The starting design is a 94-residue helical minibinder that sits across helices and strands of its target, a DUF4145 domain-containing protein from the Burkholderia cepacia complex.

Target: MKKQEPASVRAFLRLLRRINDLGEMLTMLESETNYEKDKSAGHDISVACLQCKRETKHAVISSYDSTGQAWDRDEGWSVDWTDNYQLIQCKGCETISFRHLSWFSEDCVPEVGETGETERLYPIRGEHTLSAKDFLNVPTSLRRIYREVIDAFNGDSPTLCAAGLRAIVEGICAAKGVLGGPVETALPDGGKKIDRSNNLAGKIGGLAEKGFLTASSAESLHEHRFMGNDAVHSLDRPPRGELKLAIEIVEHMFEHLYEIPEKALELRKIKASRKK

Starting design: GAEKQFRFLRAAHKLVRNGELPSKDDLRELFRKRVGDDPDAEAYVLLVHAFNRAVARLGLNPEQLGKAFLIQPKALKEVIENPELREMVRETFR

The two are predicted to dock like this:
Amino acid sequence: MKKQEPASVRAFLRLLRRINDLGEMLTMLESETNYEKDKSAGHDISVACLQCKRETKHAVISSYDSTGQAWDRDEGWSVDWTDNYQLIQCKGCETISFRHLSWFSEDCVPEVGETGETERLYPIRGEHTLSAKDFLNVPTSLRRIYREVIDAFNGDSPTLCAAGLRAIVEGICAAKGVLGGPVETALPDGGKKIDRSNNLAGKIGGLAEKGFLTASSAESLHEHRFMGNDAVHSLDRPPRGELKLAIEIVEHMFEHLYEIPEKALELRKIKASRKK
Amino acid sequence: GAEKQFRFLRAAHKLVRNGELPSKDDLRELFRKRVGDDPDAEAYVLLVHAFNRAVARLGLNPEQLGKAFLIQPKALKEVIENPELREMVRETFR
Repeated sequence: MKKQEPASVRAFLRLLRRINDLGEMLTMLESETNYEKDKSAGHDISVACLQCKRETKHAVISSYDSTGQAWDRDEGWSVDWTDNYQLIQCKGCETISFRHLSWFSEDCVPEVGETGETERLYPIRGEHTLSAKDFLNVPTSLRRIYREVIDAFNGDSPTLCAAGLRAIVEGICAAKGVLGGPVETALPDGGKKIDRSNNLAGKIGGLAEKGFLTASSAESLHEHRFMGNDAVHSLDRPPRGELKLAIEIVEHMFEHLYEIPEKALELRKIKASRKK
Repeated sequence: GAEKQFRFLRAAHKLVRNGELPSKDDLRELFRKRVGDDPDAEAYVLLVHAFNRAVARLGLNPEQLGKAFLIQPKALKEVIENPELREMVRETFR
């Protein structure tokens, strides 16, 4: 490093400025974007169907389509993109949804099988997503949060998903009058002590104590650190596997506390009407 | 000779286009996977990170994203082709 000359320092500062001044640099390049209606309509596509829960053929009913290019005449470079915004309908069940197909020339890397295409479906669905179950007898506020939990899980928002799961457990506790319960703490000597607490861990114990939650499900919830009492856990990003298991436990609680009791009442009403 | 580094750039840009904003640590891991050991890895990571954050701050539409992608490879090409710039990036953003 013979010297950090003013010229080399100036060149480096220009590079940093180009990055920081990106907005000004964008006005220096030539580009064109064109929009057309229904350019990608009238075709069949295969995508996951929201209702059928598998890939089916969908008709593209209407679309709004763009093609664009930006270029640098001095370097001879250009980049190209397309965006297809599509209203689609399953040919099997007729369910309507939305598809955004985008393509970008610089994402196309044939040697590793990358086509440059990105597909987004709205509502989000397909592999690695969960379908929200329909609960008929769960209180409306809890059903609303539950759907938000599923949406957060599918959209890879684990912090919001975890916060929603905690809110559901708190809401069940409020609805069932559970204000707290036992919390097991390991002692340094290998023993255990049980204290009562009004925090979330205590409420989970209280649900189990009153028979609203199985002991094994309560133990499973306690093992999830995002169900802990610390303010730090409200900011956690739990792994998807942990979130999925916690969602399953919540779904089982909804069945046990709300759906099954109403089915049992319905059956008794049917038997009572037959005796008359 | 910079083909692997260019593939790192494309992979990082694809994440941003897909609505993700990788952290420095995410980019270090991506670089290790796509490029491997490289004494200039930190310089590439820091430059790409700064560029990605600038793109995110601007809230770019598709046309502006296309233009931004033209600019990013050009800036990285200057770093790739100049060992002094690589060292200066590394020293500045340690």

All structures and outcomes here are computed predictions, not measurements.

The binder's helices 3 and 5 cover a hydrophobic stretch including target F12, I19 and L22. Helix 4 lies between the target's helical surface and its strands, while helix 1 meets target F104, E106 and D107. Each round edits the baseline, the best binder so far.

## Round 1: G19P, F51Y, E84D

Do G19P, F51Y and E84D leave affinity intact?

Prediction: No, it drops sharply, and the baseline stays.

The variant cannot be placed reliably. In the baseline, F51 rests against target I19, E84 grazes the target and G19 makes no lasting contact. A buried hydroxyl or a proline-stiffened loop could be responsible, but the edits cannot be separated.

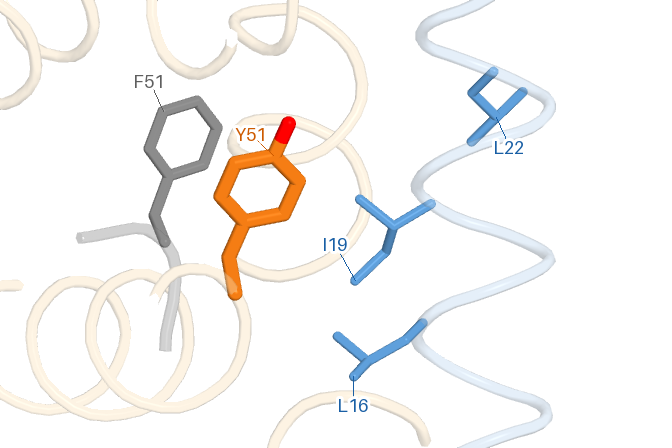
F51Y near target L16, I19 and L22, with the old side chain gray, the new one orange and target residues blue. These views use one predicted model apiece and draw its polar contacts as dashes; the text counts only contacts that most of the models share.

## Round 2: F69L

Does the F69L variant bind more tightly than the baseline?

Prediction: No, far less tightly, so F69 stays.

F69 lies against target F104 and E106, whereas the leucine variant finds no dependable position. The smaller side chain probably cannot replace a broad ring next to an aromatic partner.

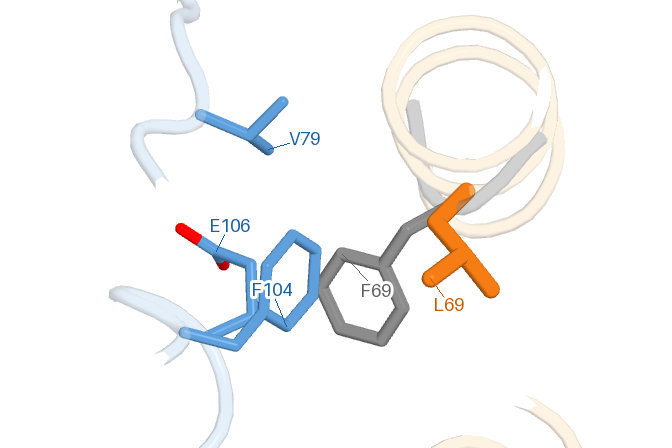
F69L near target V79, F104 and E106.

## Round 3: K74R

Is K74R a gain or a loss for binding?

Prediction: Seemingly a large gain, and it enters the baseline.

Both side chains form a salt bridge with target D72 and touch target E75. Elsewhere, binder L47, F51 and E78 gain contacts with target L15, R18 and R14 respectively, and binder E3 no longer sits near the like-charged target E111. Arginine's broad charged group may suit the acidic patch better and help settle the whole binder.

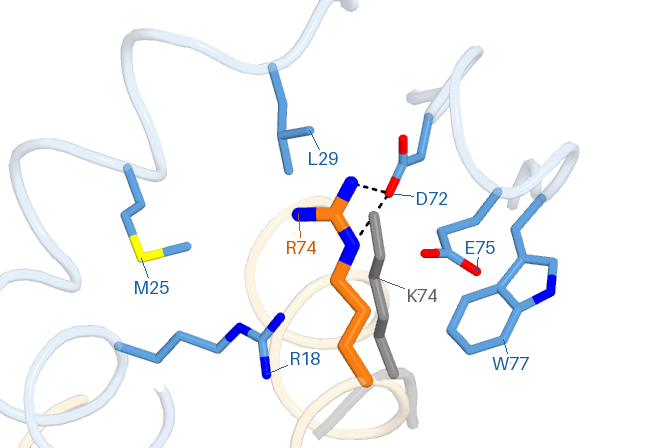
K74R near target R18, D72, E75 and W77.

## Round 4: R10A, A54E, M88L

If the binder carried R10A, A54E and M88L, would binding get stronger?

Prediction: No, it would weaken greatly, and none is kept.

No trustworthy arrangement emerges. Alanine cannot maintain R10's salt bridge to target E106, A54E puts a charge beside hydrophobic target I19, and M88L reshapes a side chain lying on target S8, V9 and F12. Any of these could contribute.

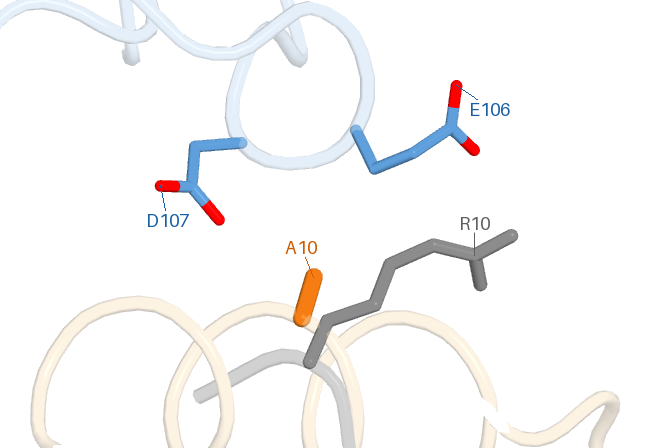
R10A near target E106 and D107, with the variant overlaid on the earlier design's pose.

## Round 5: N18A, E63W, P73V

Do N18A, E63W and P73V raise binding?

Prediction: They do, and all three carry forward.

W63 keeps contact with target W81 but gives up hydrogen bonds to target S31 and T33. V73 meets target W77 as proline does, and A18 loses faint contacts with target T118 and R120. Binder K14 gains a salt bridge to target E114, and binder R17 a hydrogen bond to target S102. No single edit can take the credit.

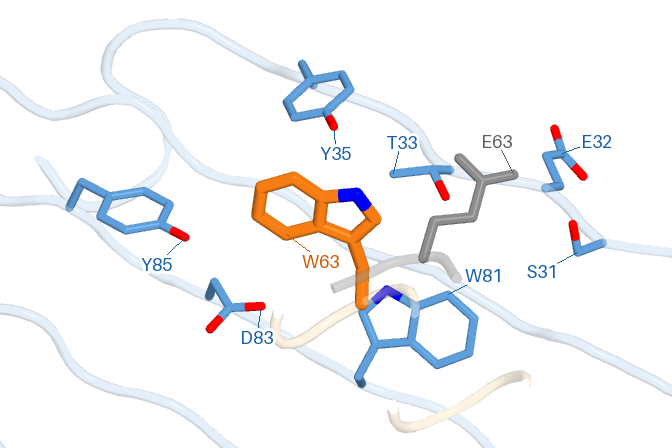
E63W near target S31, T33 and W81.

## Round 6: K14Y, G66M, K67Q

Relative to the baseline, is the K14Y, G66M, K67Q variant a tighter or a looser binder?

Prediction: Much looser, so it is set aside.

K67 hydrogen-bonds to target S31 and the backbone of target L26, while Q67 only touches target L29. Y14 trades the salt bridge with target E114 for a hydrogen bond to target D107, and M66 presses against target W81 and F104. Lost lysine contacts and crowding by methionine are both plausible causes.

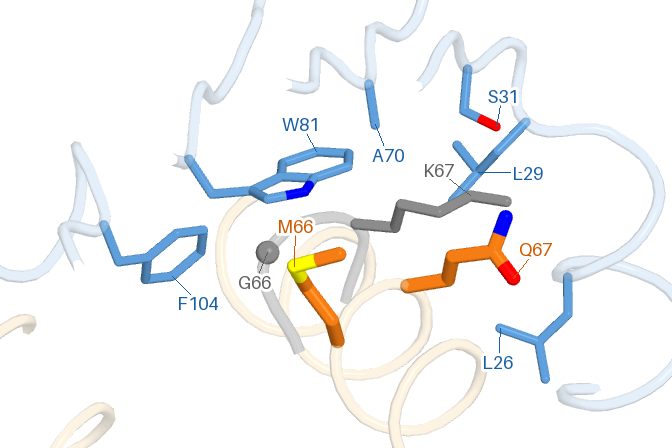
K67Q and G66M near target L26, L29, S31, W81 and F104.

## Round 7: E84N

Does E84N leave affinity intact?

Prediction: Yes, it is about the same, and the baseline stands.

Asparagine preserves the hydrogen bond to target S8, suggesting that a negative charge is unnecessary here.

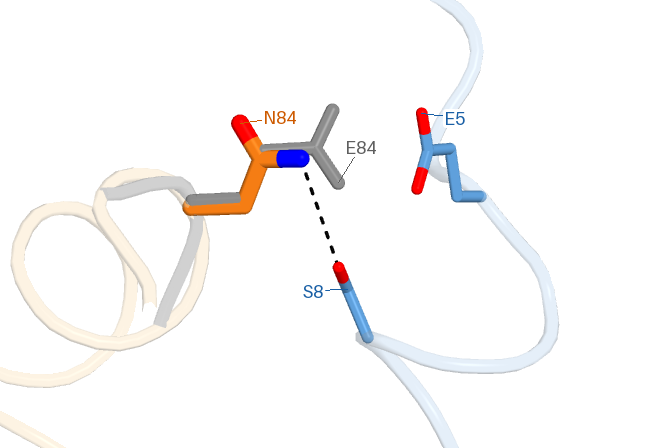
E84N near target E5 and S8.

## Round 8: G66A

Does the G66A variant bind more tightly than the baseline?

Prediction: No, about as tightly, so G66 remains.

Alanine reaches target W81 and F104, which glycine only skims. There seems to be room for a methyl group, but little reward for it.

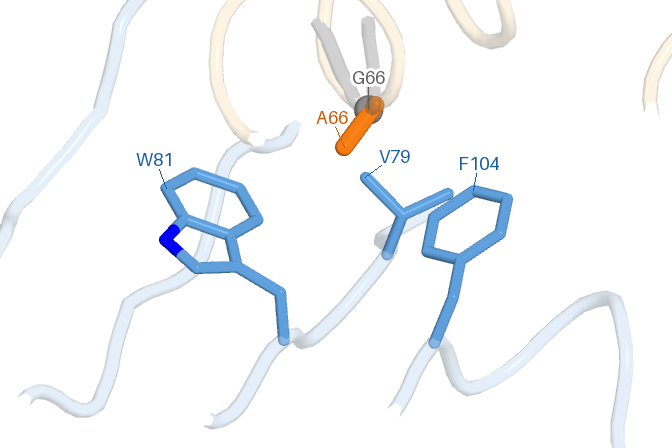
G66A near target V79, W81 and F104.

## Round 9: W63E, V73K

Are W63E and V73K together a gain or a loss for binding?

Prediction: Seemingly a gain, and both join the baseline.

Glutamate restores the hydrogen bonds to target S31 and T33 while still touching target W81, and K73 stays against target W77. Binder K67 regains a hydrogen bond to the backbone of target L29, although the links to target E114 and S102 disappear. The polar network may help, as may lysine's charge beside an aromatic ring, but neither effect is isolated.

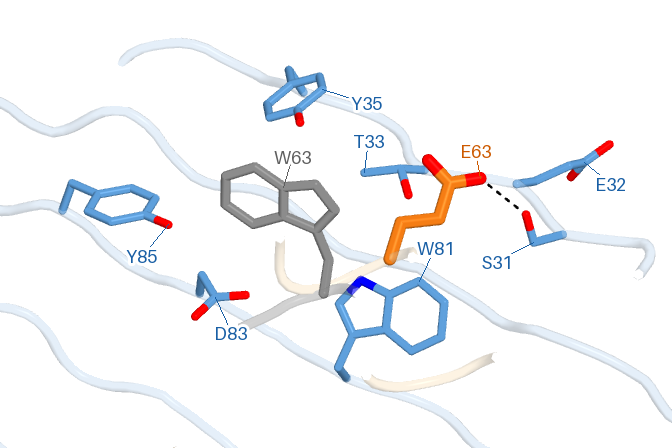
W63E near target S31, T33 and W81.

## Round 10: A50M

If the binder carried A50M, would binding get stronger?

Prediction: No, it would stay about the same, and A50 is retained.

Both residues touch target I19, and the longer side chain finds no new partner.

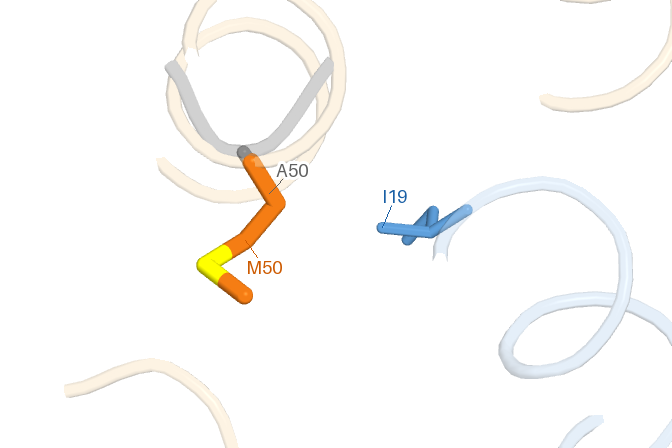
A50M beside target I19.

## Round 11: E84W

Does E84W raise binding?

Prediction: It doesn't; binding is flat, and E84 stays.

Tryptophan spreads over target S8, V9 and F12 but gives up the hydrogen bond to that serine. Binder M88 also loses touch with target S8 and V9, so the changes may cancel.

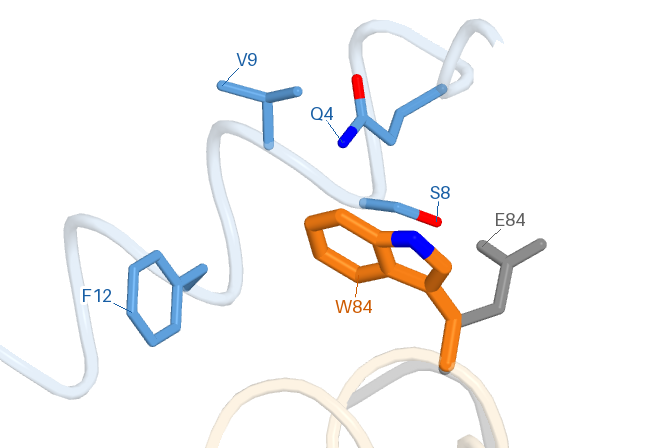
E84W near target S8, V9 and F12.

## Round 12: V89M

Is the V89M variant a tighter or a looser binder than the baseline?

Prediction: Neither; affinity roughly matches, and the edit is dropped.

Methionine settles against target F12, which valine hardly reaches. Extra contact with this already covered ring apparently adds little.

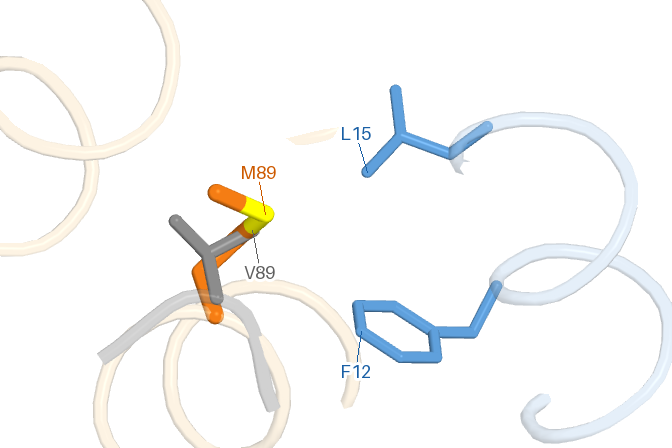
V89M near target F12 and L15.

## Round 13: M88I

Does M88I leave affinity intact?

Prediction: Yes, it is essentially unchanged, and M88 stays.

Isoleucine holds on to target S8 and F12 but loses target V9, a contact that seems dispensable.

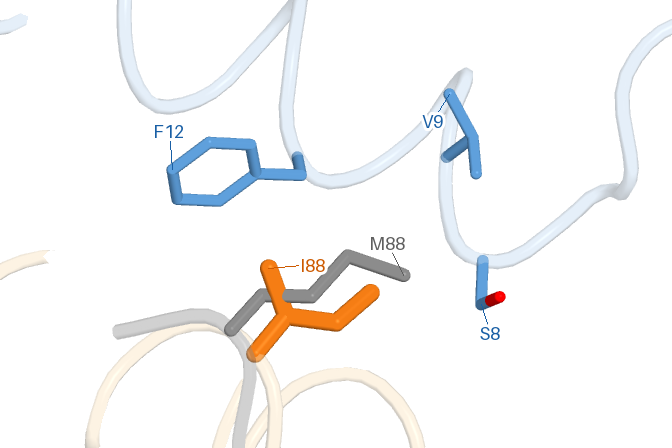
M88I near target S8, V9 and F12.

## Round 14: K73R, V79L

Does the K73R, V79L variant bind more tightly than the baseline?

Prediction: No, about as tightly, and neither edit is kept.

Arginine, like lysine, lays a long, positive side chain against target W77. Binder V79 only brushes target L15, and leucine makes no consistent contact, so little changes.

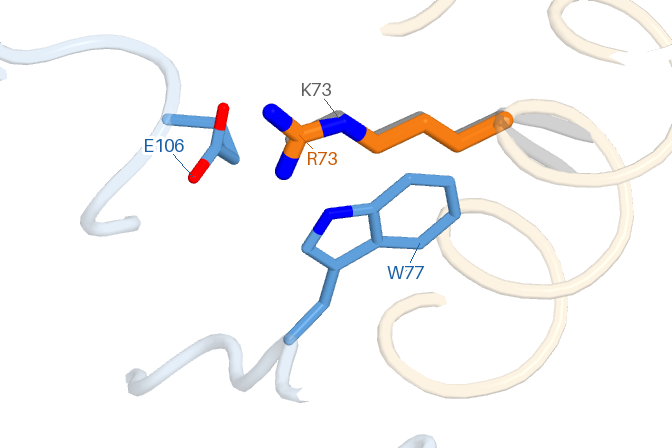
K73R near target W77 and E106.

## Round 15: M88Q

Is M88Q a gain or a loss for binding?

Prediction: Seemingly a wash, and the baseline holds.

Glutamine keeps contact with target F12 and lets go of target S8 and V9. This position apparently tolerates a polar side chain too.

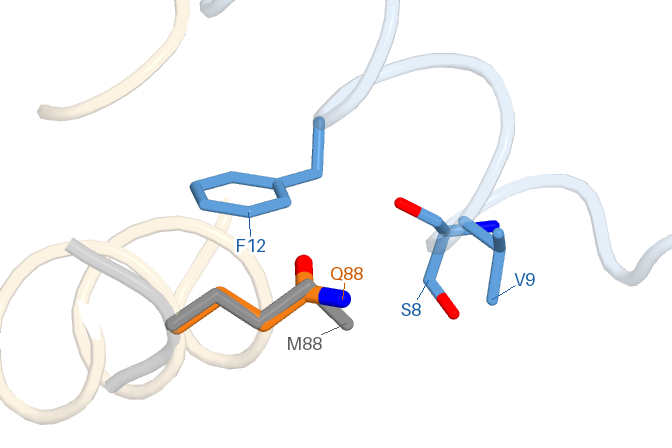
M88Q near target S8, V9 and F12.

## Round 16: K73R, K77T

If the binder carried K73R and K77T, would binding get stronger?

Prediction: No, it would stay about the same, so both lysines remain.

R73 again meets target W77. Binder T77 scarcely reaches that ring and lacks lysine's salt bridge to target E75, suggesting that this bridge is not essential.

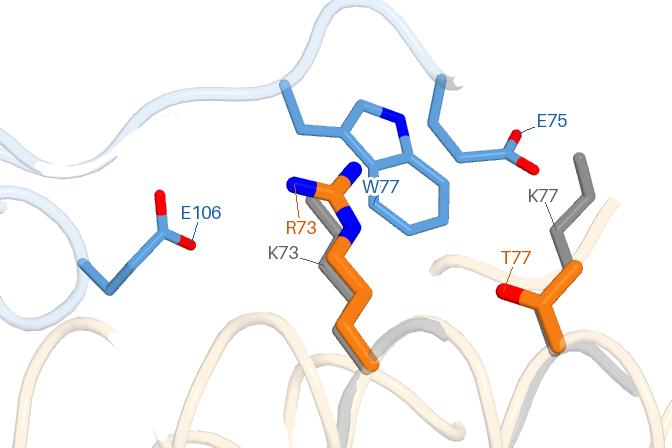
K77T and K73R near target E75, W77 and E106.

## The best design and what the target wants

The best design is the round 9 variant. It differs from the start by N18A, P73K and K74R, and is predicted to bind far better.

Final design: GAEKQFRFLRAAHKLVRAGELPSKDDLRELFRKRVGDDPDAEAYVLLVHAFNRAVARLGLNPEQLGKAFLIQKRALKEVIENPELREMVRETFR

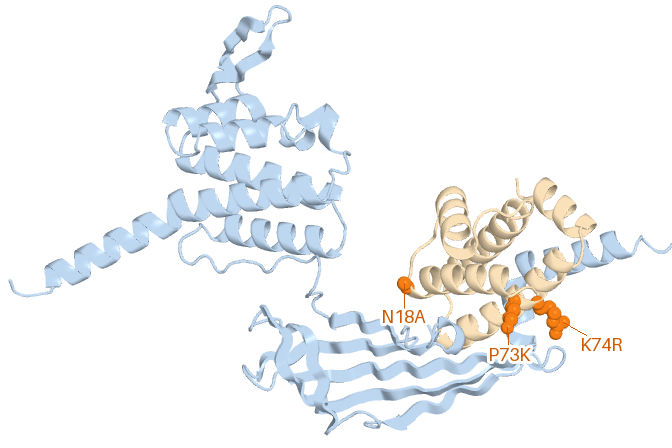
The final complex, with the target pale blue, the binder pale orange and side chains that differ from the start as orange spheres.

The predictions favor an interface centered on binder helix 4. The clearest preferences, each from a single edit, are arginine over lysine at 74, which in the final model pairs with target D72, D74 and E75, and phenylalanine over leucine at 69, against target F104. Grouped edits more tentatively favor binder E63 and K67 for hydrogen bonds around target S31, a long, positive side chain at 73 against target W77, and binder R10 opposite target E106.

Binder F51, A54, L70 and I71 cover hydrophobic target surface, though none is tested alone. Adding polarity at 51 or 54, or bulk at 66, accompanies large predicted losses and is best avoided, even if the blame is uncertain. Binder positions 50, 84, 88 and 89 tolerate the single edits tried, but extra hydrophobic contact there brings no predicted gain.